Reading a nanobody interface on ribosomal protein bS6c

How does a binder hold a surface that mixes positive charge, hydrocarbon and exposed backbone? This site on small ribosomal subunit protein bS6c sets a lysine-rich helix beside a strand. Each lysine offers a charged tip on a greasy stem, while the strand offers hydrogen bonds with strict geometry.

Target sequence: MKQILKTNSYESMVILSSQCTETELKTIALSYAKQLKKLGASDISVISRGRRDFAYPAKNSKTGYFVEMYFNCSPQILPNYETKLKLDKNVIRSLITNLKKN

Starting nanobody: EVQLVESGGGVVQPGGSLRLSCAASGFTGPINTYYWYRQAAGIERELIASISEFGITHYVDSVKGRFTISRDNSENTMYLQMNSLRAEDTGLYYCAALVVEERRGGFFRIFDYWGQGTLVTVSS

Computed backbone of the complex, before any changes:
Amino acid sequence: MKQILKTNSYESMVILSSQCTETELKTIALSYAKQLKKLGASDISVISRGRRDFAYPAKNSKTGYFVEMYFNCSPQILPNYETKLKLDKNVIRSLITNLKKN
Amino acid sequence: EVQLVESGGGVVQPGGSLRLSCAASGFTGPINTYYWYRQAAGIERELIASISEFGITHYVDSVKGRFTISRDNSENTMYLQMNSLRAEDTGLYYCAALVVEERRGGFFRIFDYWGQGTLVTVSS
Repeated sequence: MKQILKTNSYESMVILSSQCTETELKTIALSYAKQLKKLGASDISVISRGRRDFAYPAKNSKTGYFVEMYFNCSPQILPNYETKLKLDKNVIRSLITNLKKN
Repeated sequence: EVQLVESGGGVVQPGGSLRLSCAASGFTGPINTYYWYRQAAGIERELIASISEFGITHYVDSVKGRFTISRDNSENTMYLQMNSLRAEDTGLYYCAALVVEERRGGFFRIFDYWGQGTLVTVSS
């Protein structure tokens, strides 16, 4: 009989390449949502925030598509998820935050 | 409001069969991926089967060859055919779904929905 594992609420902000088409953005976000469900996450929601510029020195700015992902999971699955994000050529940056109750 | 409603659970002898249904209502767009989970007493829910928008299926090893997931998009309904049932298949079976909501300008949202569960008991 397995013990019930502790779960926490997380936000995963994923910034995708500005070279992605609208269809690719949705497909990539959906693939991560499906992967999180396979890894045991629940209460998943994904919200695209659109294209945004990074703050930067006056010479250059970078742009990307911001996708916010929310989910509940055991912390034990996060390394697998984070590794896949780091290896994905379409992911410019990602940040996972443990959420607290208001 | 959106709902997923499971049905078809019941009591059956080992070696028997049951067919579970998951009816989706209130959704404005197509269900992307349907899932079946089960939960035995005192254990966390486990994913046992899924079927994608393209009909691609996945199963955990303990149910492969015995369970078949299918979907009927015209009826917004998913099914789980369970054959050769065993005592360890006893539990509460949940339907879940990922739904994609598209908005103008390439904005989108993806949501995870769950049913209330249907009880399957396999006993002699």

All structures and binding outcomes here are computed, not measured. Numbering runs sequentially along each chain, without an antibody scheme. Residues belong to the binder unless marked as the target's, and each variant is compared with its parent, the best design so far.

What happens with N32Y+F108Y, in CDR1 and CDR3?

Result: Predicted affinity falls sharply. In the parent, Asn32 touches target Leu30 and hydrogen-bonds to target Lys34, while Phe108 lies between helix and strand, against target Leu25, Lys26, Ala29 and Ser48. The tyrosines may crowd these places, but no reliable pose emerges to show it.

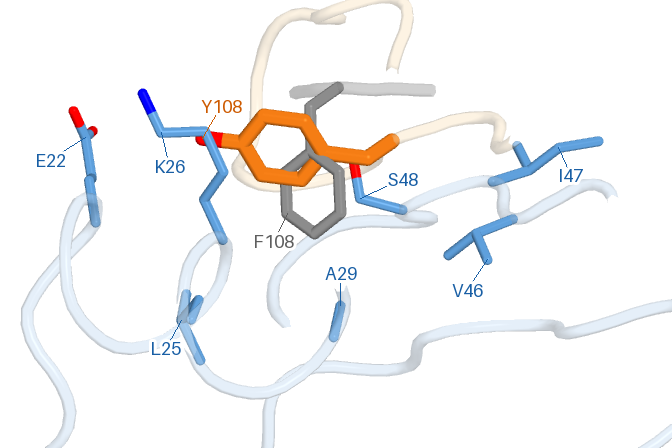
F108Y overlaid on the parent's pose near target Leu25, Ala29 and Ser48, with the old side chain gray, the new one orange and target residues blue. These views use one predicted model apiece and draw its polar contacts as dashes; the text follows the consensus of the predictions, so the two can differ.

How do two aromatics in CDR1, N32W+T33Y, fare?

Result: The variant ranks far worse. Asn32 and Thr33 both hydrogen-bond to target Lys34 in the parent. Large rings probably cannot reproduce those short polar contacts, though their placement is uncertain.

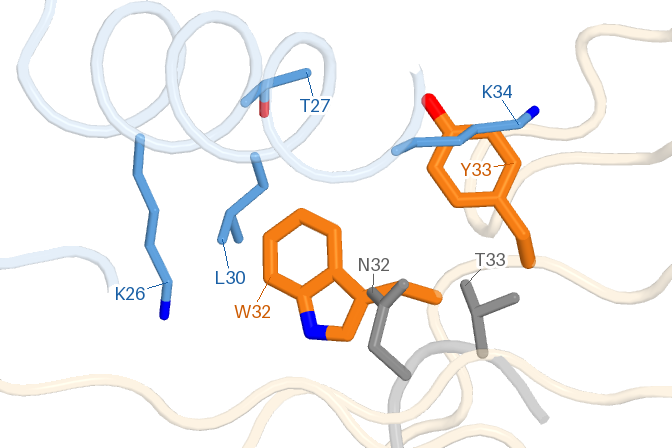
N32W+T33Y beside target Leu30 and Lys34.

What does F111M+D112I do in CDR3?

Result: The predicted effect is negative. Met111 keeps the contact with target Ser45. Ile112 still touches target Lys37 but loses aspartate's salt bridge to it, along with hydrogen bonds to the backbone of target Asp43 and Ile44. Leu98 and Val100 also lose some helix packing. The missing aspartate is the likelier cause, though it is not isolated.

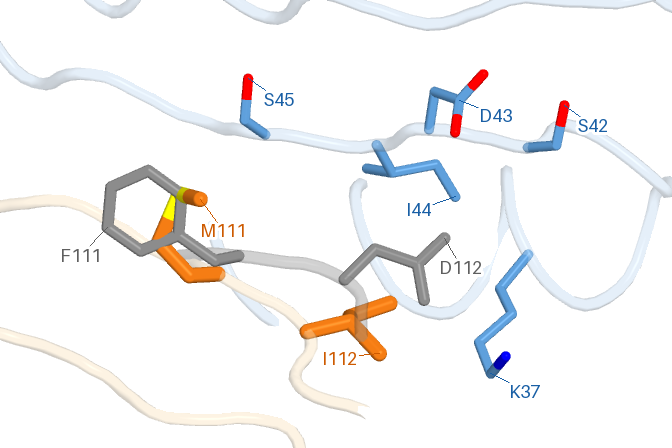
F111M+D112I near target Lys37, Asp43, Ile44 and Ser45.

What about S52H+L98Y+F107L, across CDR2 and CDR3?

Result: This is a much poorer predicted binder. The parent's Ser52 has no steady contact, but Leu98 nestles against target Ala33, Lys34 and Lys37, and Phe107 covers target Arg49 and Gly50. Either packing site may suffer; without a dependable pose, the cause stays open.

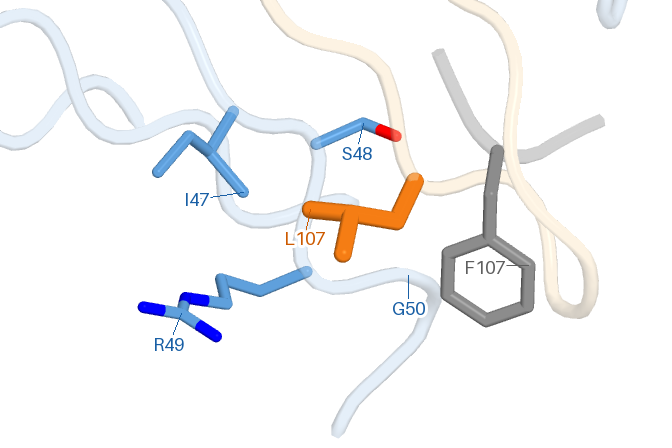
F107L overlaid on the parent's pose near target Arg49 and Gly50.

How does CDR3 respond to G106H+F108T+I110Y?

Result: Predicted affinity drops steeply. In the parent, Gly106 only grazes the target, while Ile110 meets target Ala29 and Leu30 and pairs backbones with target Val46. The variant cannot be placed confidently. Shrinking Phe108 while enlarging Ile110 plausibly spoils their hydrophobic fit between helix and strand.

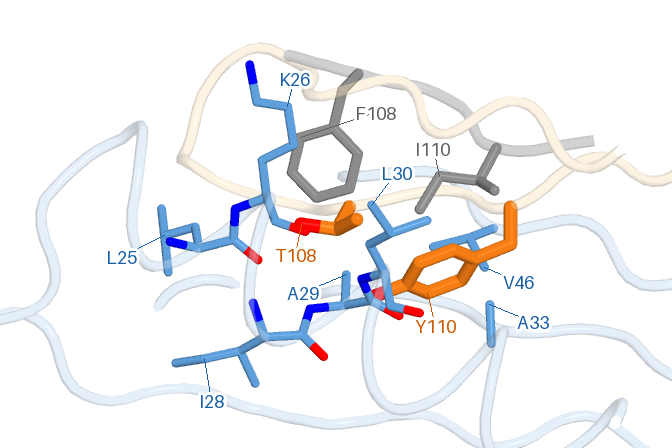
F108T+I110Y overlaid on the parent's pose near target Ala29, Leu30 and Val46.

What follows from G29F+E102W, in CDR1 and CDR3?

Result: The variant ranks better and becomes the parent. Trp102 gives up glutamate's salt bridge to target Lys26 but lies against both that lysine and target Glu22, so broader packing may compensate. Position 29 has no steady target contact before or after, and contacts cannot explain any contribution it makes.

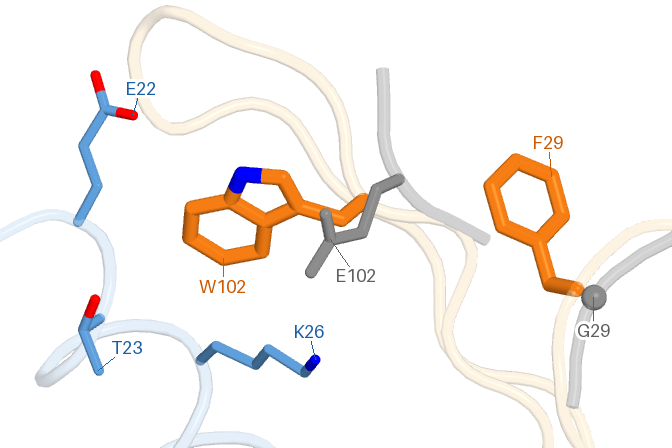
G29F+E102W with target Glu22, Thr23 and Lys26.

Where does N32V+L98Y+G105R, in the same two loops, rank?

Result: It ranks far worse. The parent's Asn32 and Leu98 rest on the target helix, and Gly105 brushes target Glu22. Altered helix packing could be responsible, but the variant has no trustworthy pose.

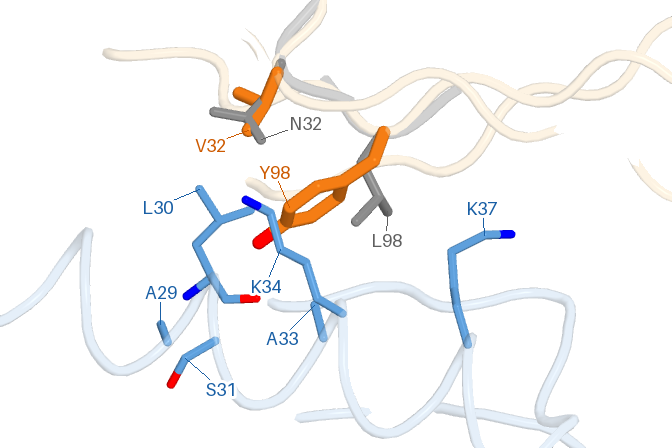
N32V+L98Y overlaid on the parent's pose near target Leu30, Ala33, Lys34 and Lys37.

What if CDR2 carries S52Y+E53K?

Result: The pair is predicted to impair binding severely. In the parent, Ser52 skims target Lys34 and Glu53 forms a salt bridge with it. The new geometry is unresolved, but reversing the charge probably turns attraction into repulsion, with tyrosine adding bulk alongside.

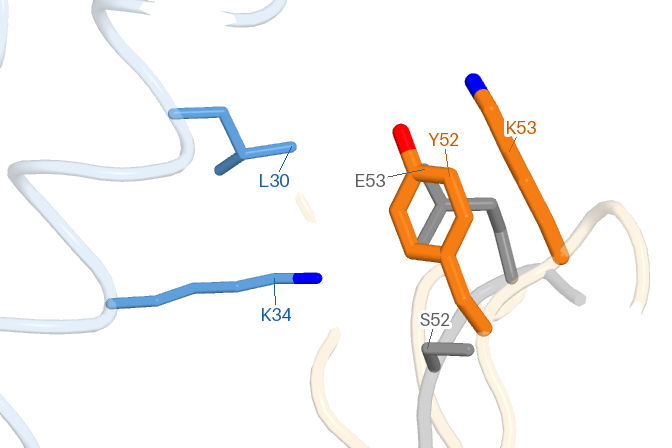
S52Y+E53K near target Leu30 and Lys34.

How does S52Y+L98Y+G105S, spanning CDR2 and CDR3, compare?

Result: The predicted effect is strongly negative. The binder shifts: Tyr52 reaches target Lys38, Tyr98 keeps only target Lys37 of leucine's partners, and Ser105 finds no steady contact. Asn32 leaves target Leu30, and Tyr35 and Tyr37 stop packing against target Lys37. New contacts by Phe107 and Phe108 apparently do not repay these losses.

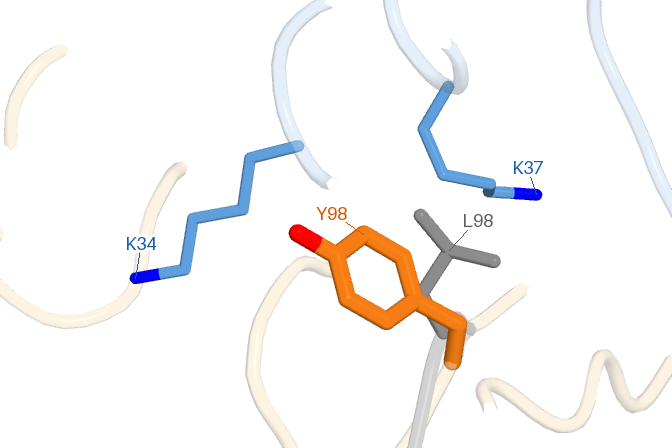
L98Y near target Lys34 and Lys37, with the parent overlaid on the new pose.

What comes of V100W+F108Y in CDR3?

Result: Predicted affinity falls a long way. The parent's Val100 sits against target Lys26 and Leu30, and Phe108 shares that lysine. Enlarging both may overfill the space, although no convincing pose confirms this.

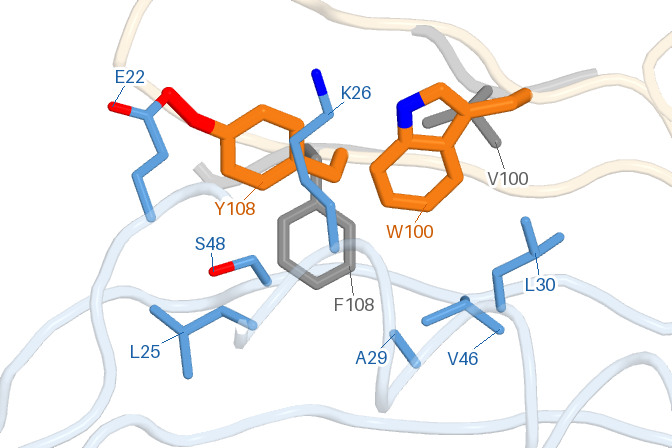
V100W+F108Y near target Leu25, Lys26, Ala29 and Leu30.

And what of W102E+G105S+F111R, also in CDR3?

Result: Predicted affinity rises, and all three edits carry forward. Glu102 restores the salt bridge to target Lys26. Ser105 packs against target Glu22 and hydrogen-bonds to it, while the Gly106 backbone loses its bond to that residue. Arg111 only skims target Ile44 and Ser45, giving up phenylalanine's packing. Having polar partners for both helix charges may help, but no edit is tested alone.

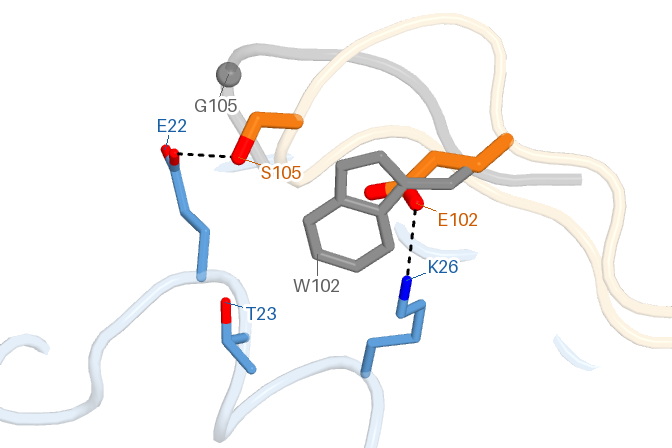
W102E+G105S near target Glu22 and Lys26.

What do the hydrophobic CDR3 edits L98W+I110L bring?

Result: The variant is a far poorer predicted binder. Trp98 loses target Ala33, and position 110 moves its backbone pairing from target Val46 to target Ile44. The loop thus slips along the strand, and Asn32 and Tyr35 lose their helix contacts. Side-chain shape seems to matter beyond hydrophobicity.

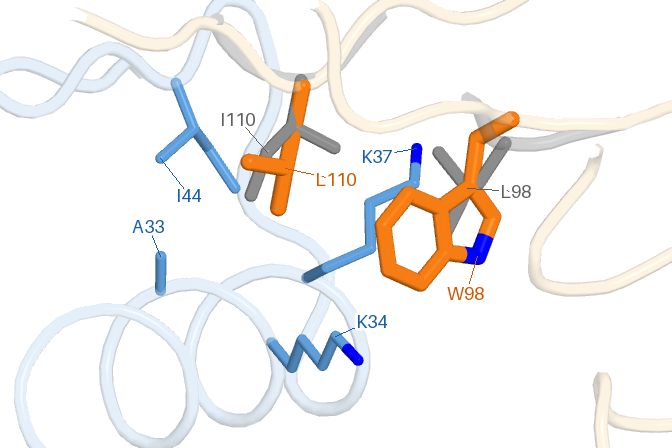
L98W+I110L near target Ala33, Lys37 and Ile44, with the parent overlaid on the new pose.

How does N32W+S105R+F107T, in CDR1 and CDR3, perform?

Result: It ranks much worse. The edits replace side chains that meet target Leu30, Glu22, and Arg49 with Gly50, respectively. Arginine could in principle pair with the glutamate, but no reliable pose supports that, and threonine offers less packing surface than phenylalanine.

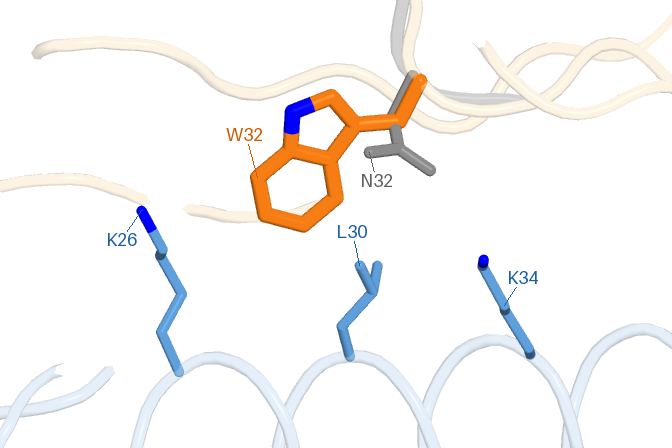
N32W overlaid on the parent's pose near target Lys26, Leu30 and Lys34.

What is the effect of Y35P+L98I+S105D in those loops?

Result: These edits are predicted to impair binding greatly. In a shifted pose, Pro35 loses tyrosine's contact with target Lys37, Ile98 retains only that lysine, and Asp105 leaves target Glu22 to graze target Ser48. A proline-distorted backbone, different branching at position 98 and repulsion between the acids are all plausible causes.

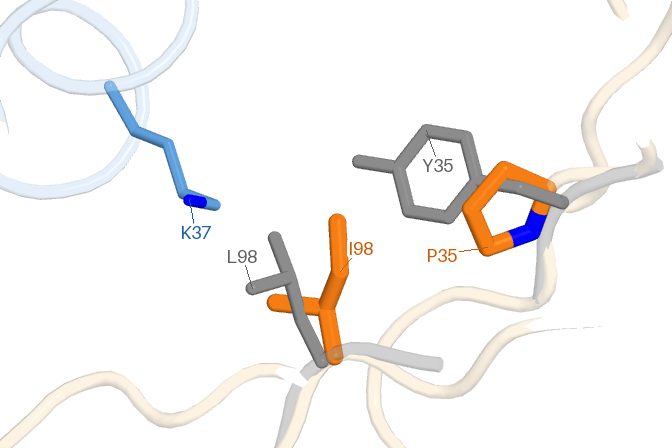
Y35P+L98I near target Lys37, with the parent overlaid on the new pose.

Where does E53T+L98W+D112N, in CDR2 and CDR3, lead?

Result: Predicted affinity falls heavily. Neutral residues replace the acids that pair with target Lys34 and Lys37, and tryptophan replaces the leucine touching both. The pose is uncertain, but lost charge pairing and added bulk could each contribute.

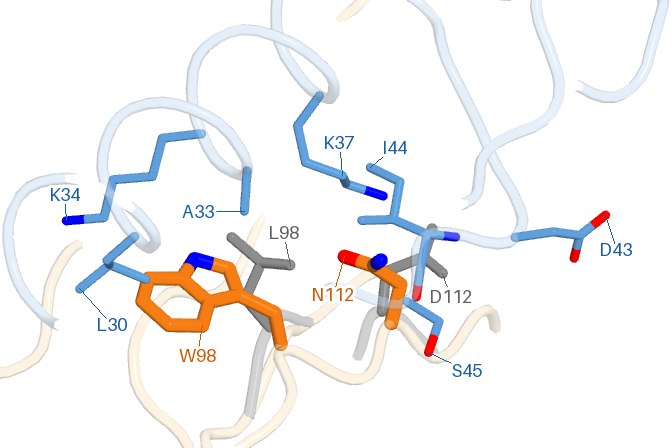
L98W+D112N overlaid on the parent's pose near target Lys34, Lys37 and Ile44.

What happens when CDR3 takes R109F+I110R?

Result: The variant ranks far worse. The parent's Arg109 lies along target Ile47, while Ile110 sits among target Ala29, Leu30 and Val46. Putting a charge in that nonpolar patch is probably costly, though the variant yields no dependable structure.

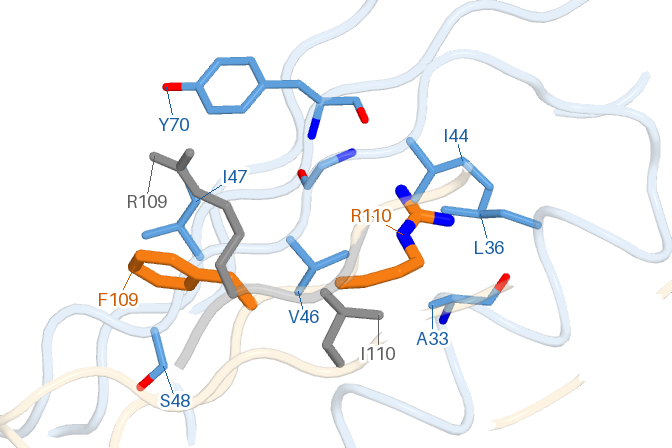
R109F+I110R overlaid on the parent's pose near target Ala33, Val46 and Ile47.

The best design overall carries G29F+G105S+F111R, with Glu102 restored, and ranks far better than the start.

Its sequence: EVQLVESGGGVVQPGGSLRLSCAASGFTFPINTYYWYRQAAGIERELIASISEFGITHYVDSVKGRFTISRDNSENTMYLQMNSLRAEDTGLYYCAALVVEERRSGFFRIRDYWGQGTLVTVSS

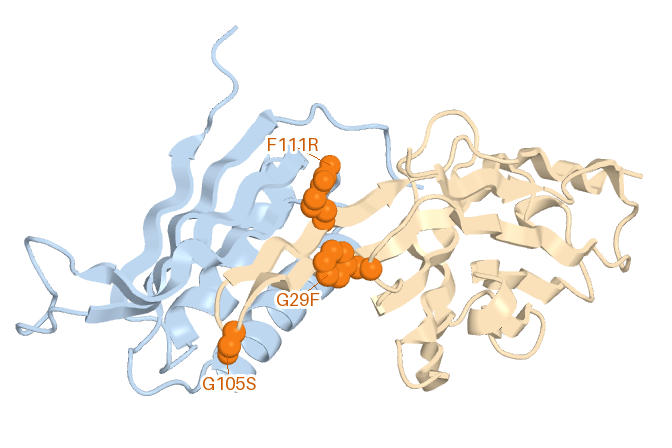
The final complex, with the target pale blue, the binder pale orange and side chains that differ from the start as orange spheres.

So what does this target want? The predictions favor a CDR3 that lays Leu98, Val100, Phe108 and Ile110 against the helix, while the backbones of Phe108, Ile110 and Asp112 pair with target Ser48, Val46 and Ile44. Aromatics flank this core: Tyr35 and framework Tyr37 on target Lys37, and Phe107 on target Arg49 and Gly50.

They also favor acids facing the lysines, with Glu53 at target Lys34, Asp112 at target Lys37 and Glu102 at target Lys26, plus a small hydrogen-bond donor, Ser105, at target Glu22. Positions 102 and 111 appear more tolerant, accepting tryptophan and arginine respectively. Because the edits come in groups, single-position lessons remain inferences, but the predictions argue against reshaping the hydrophobic core, putting charge into it, placing large rings at position 32, or removing the acids at 53 and 112.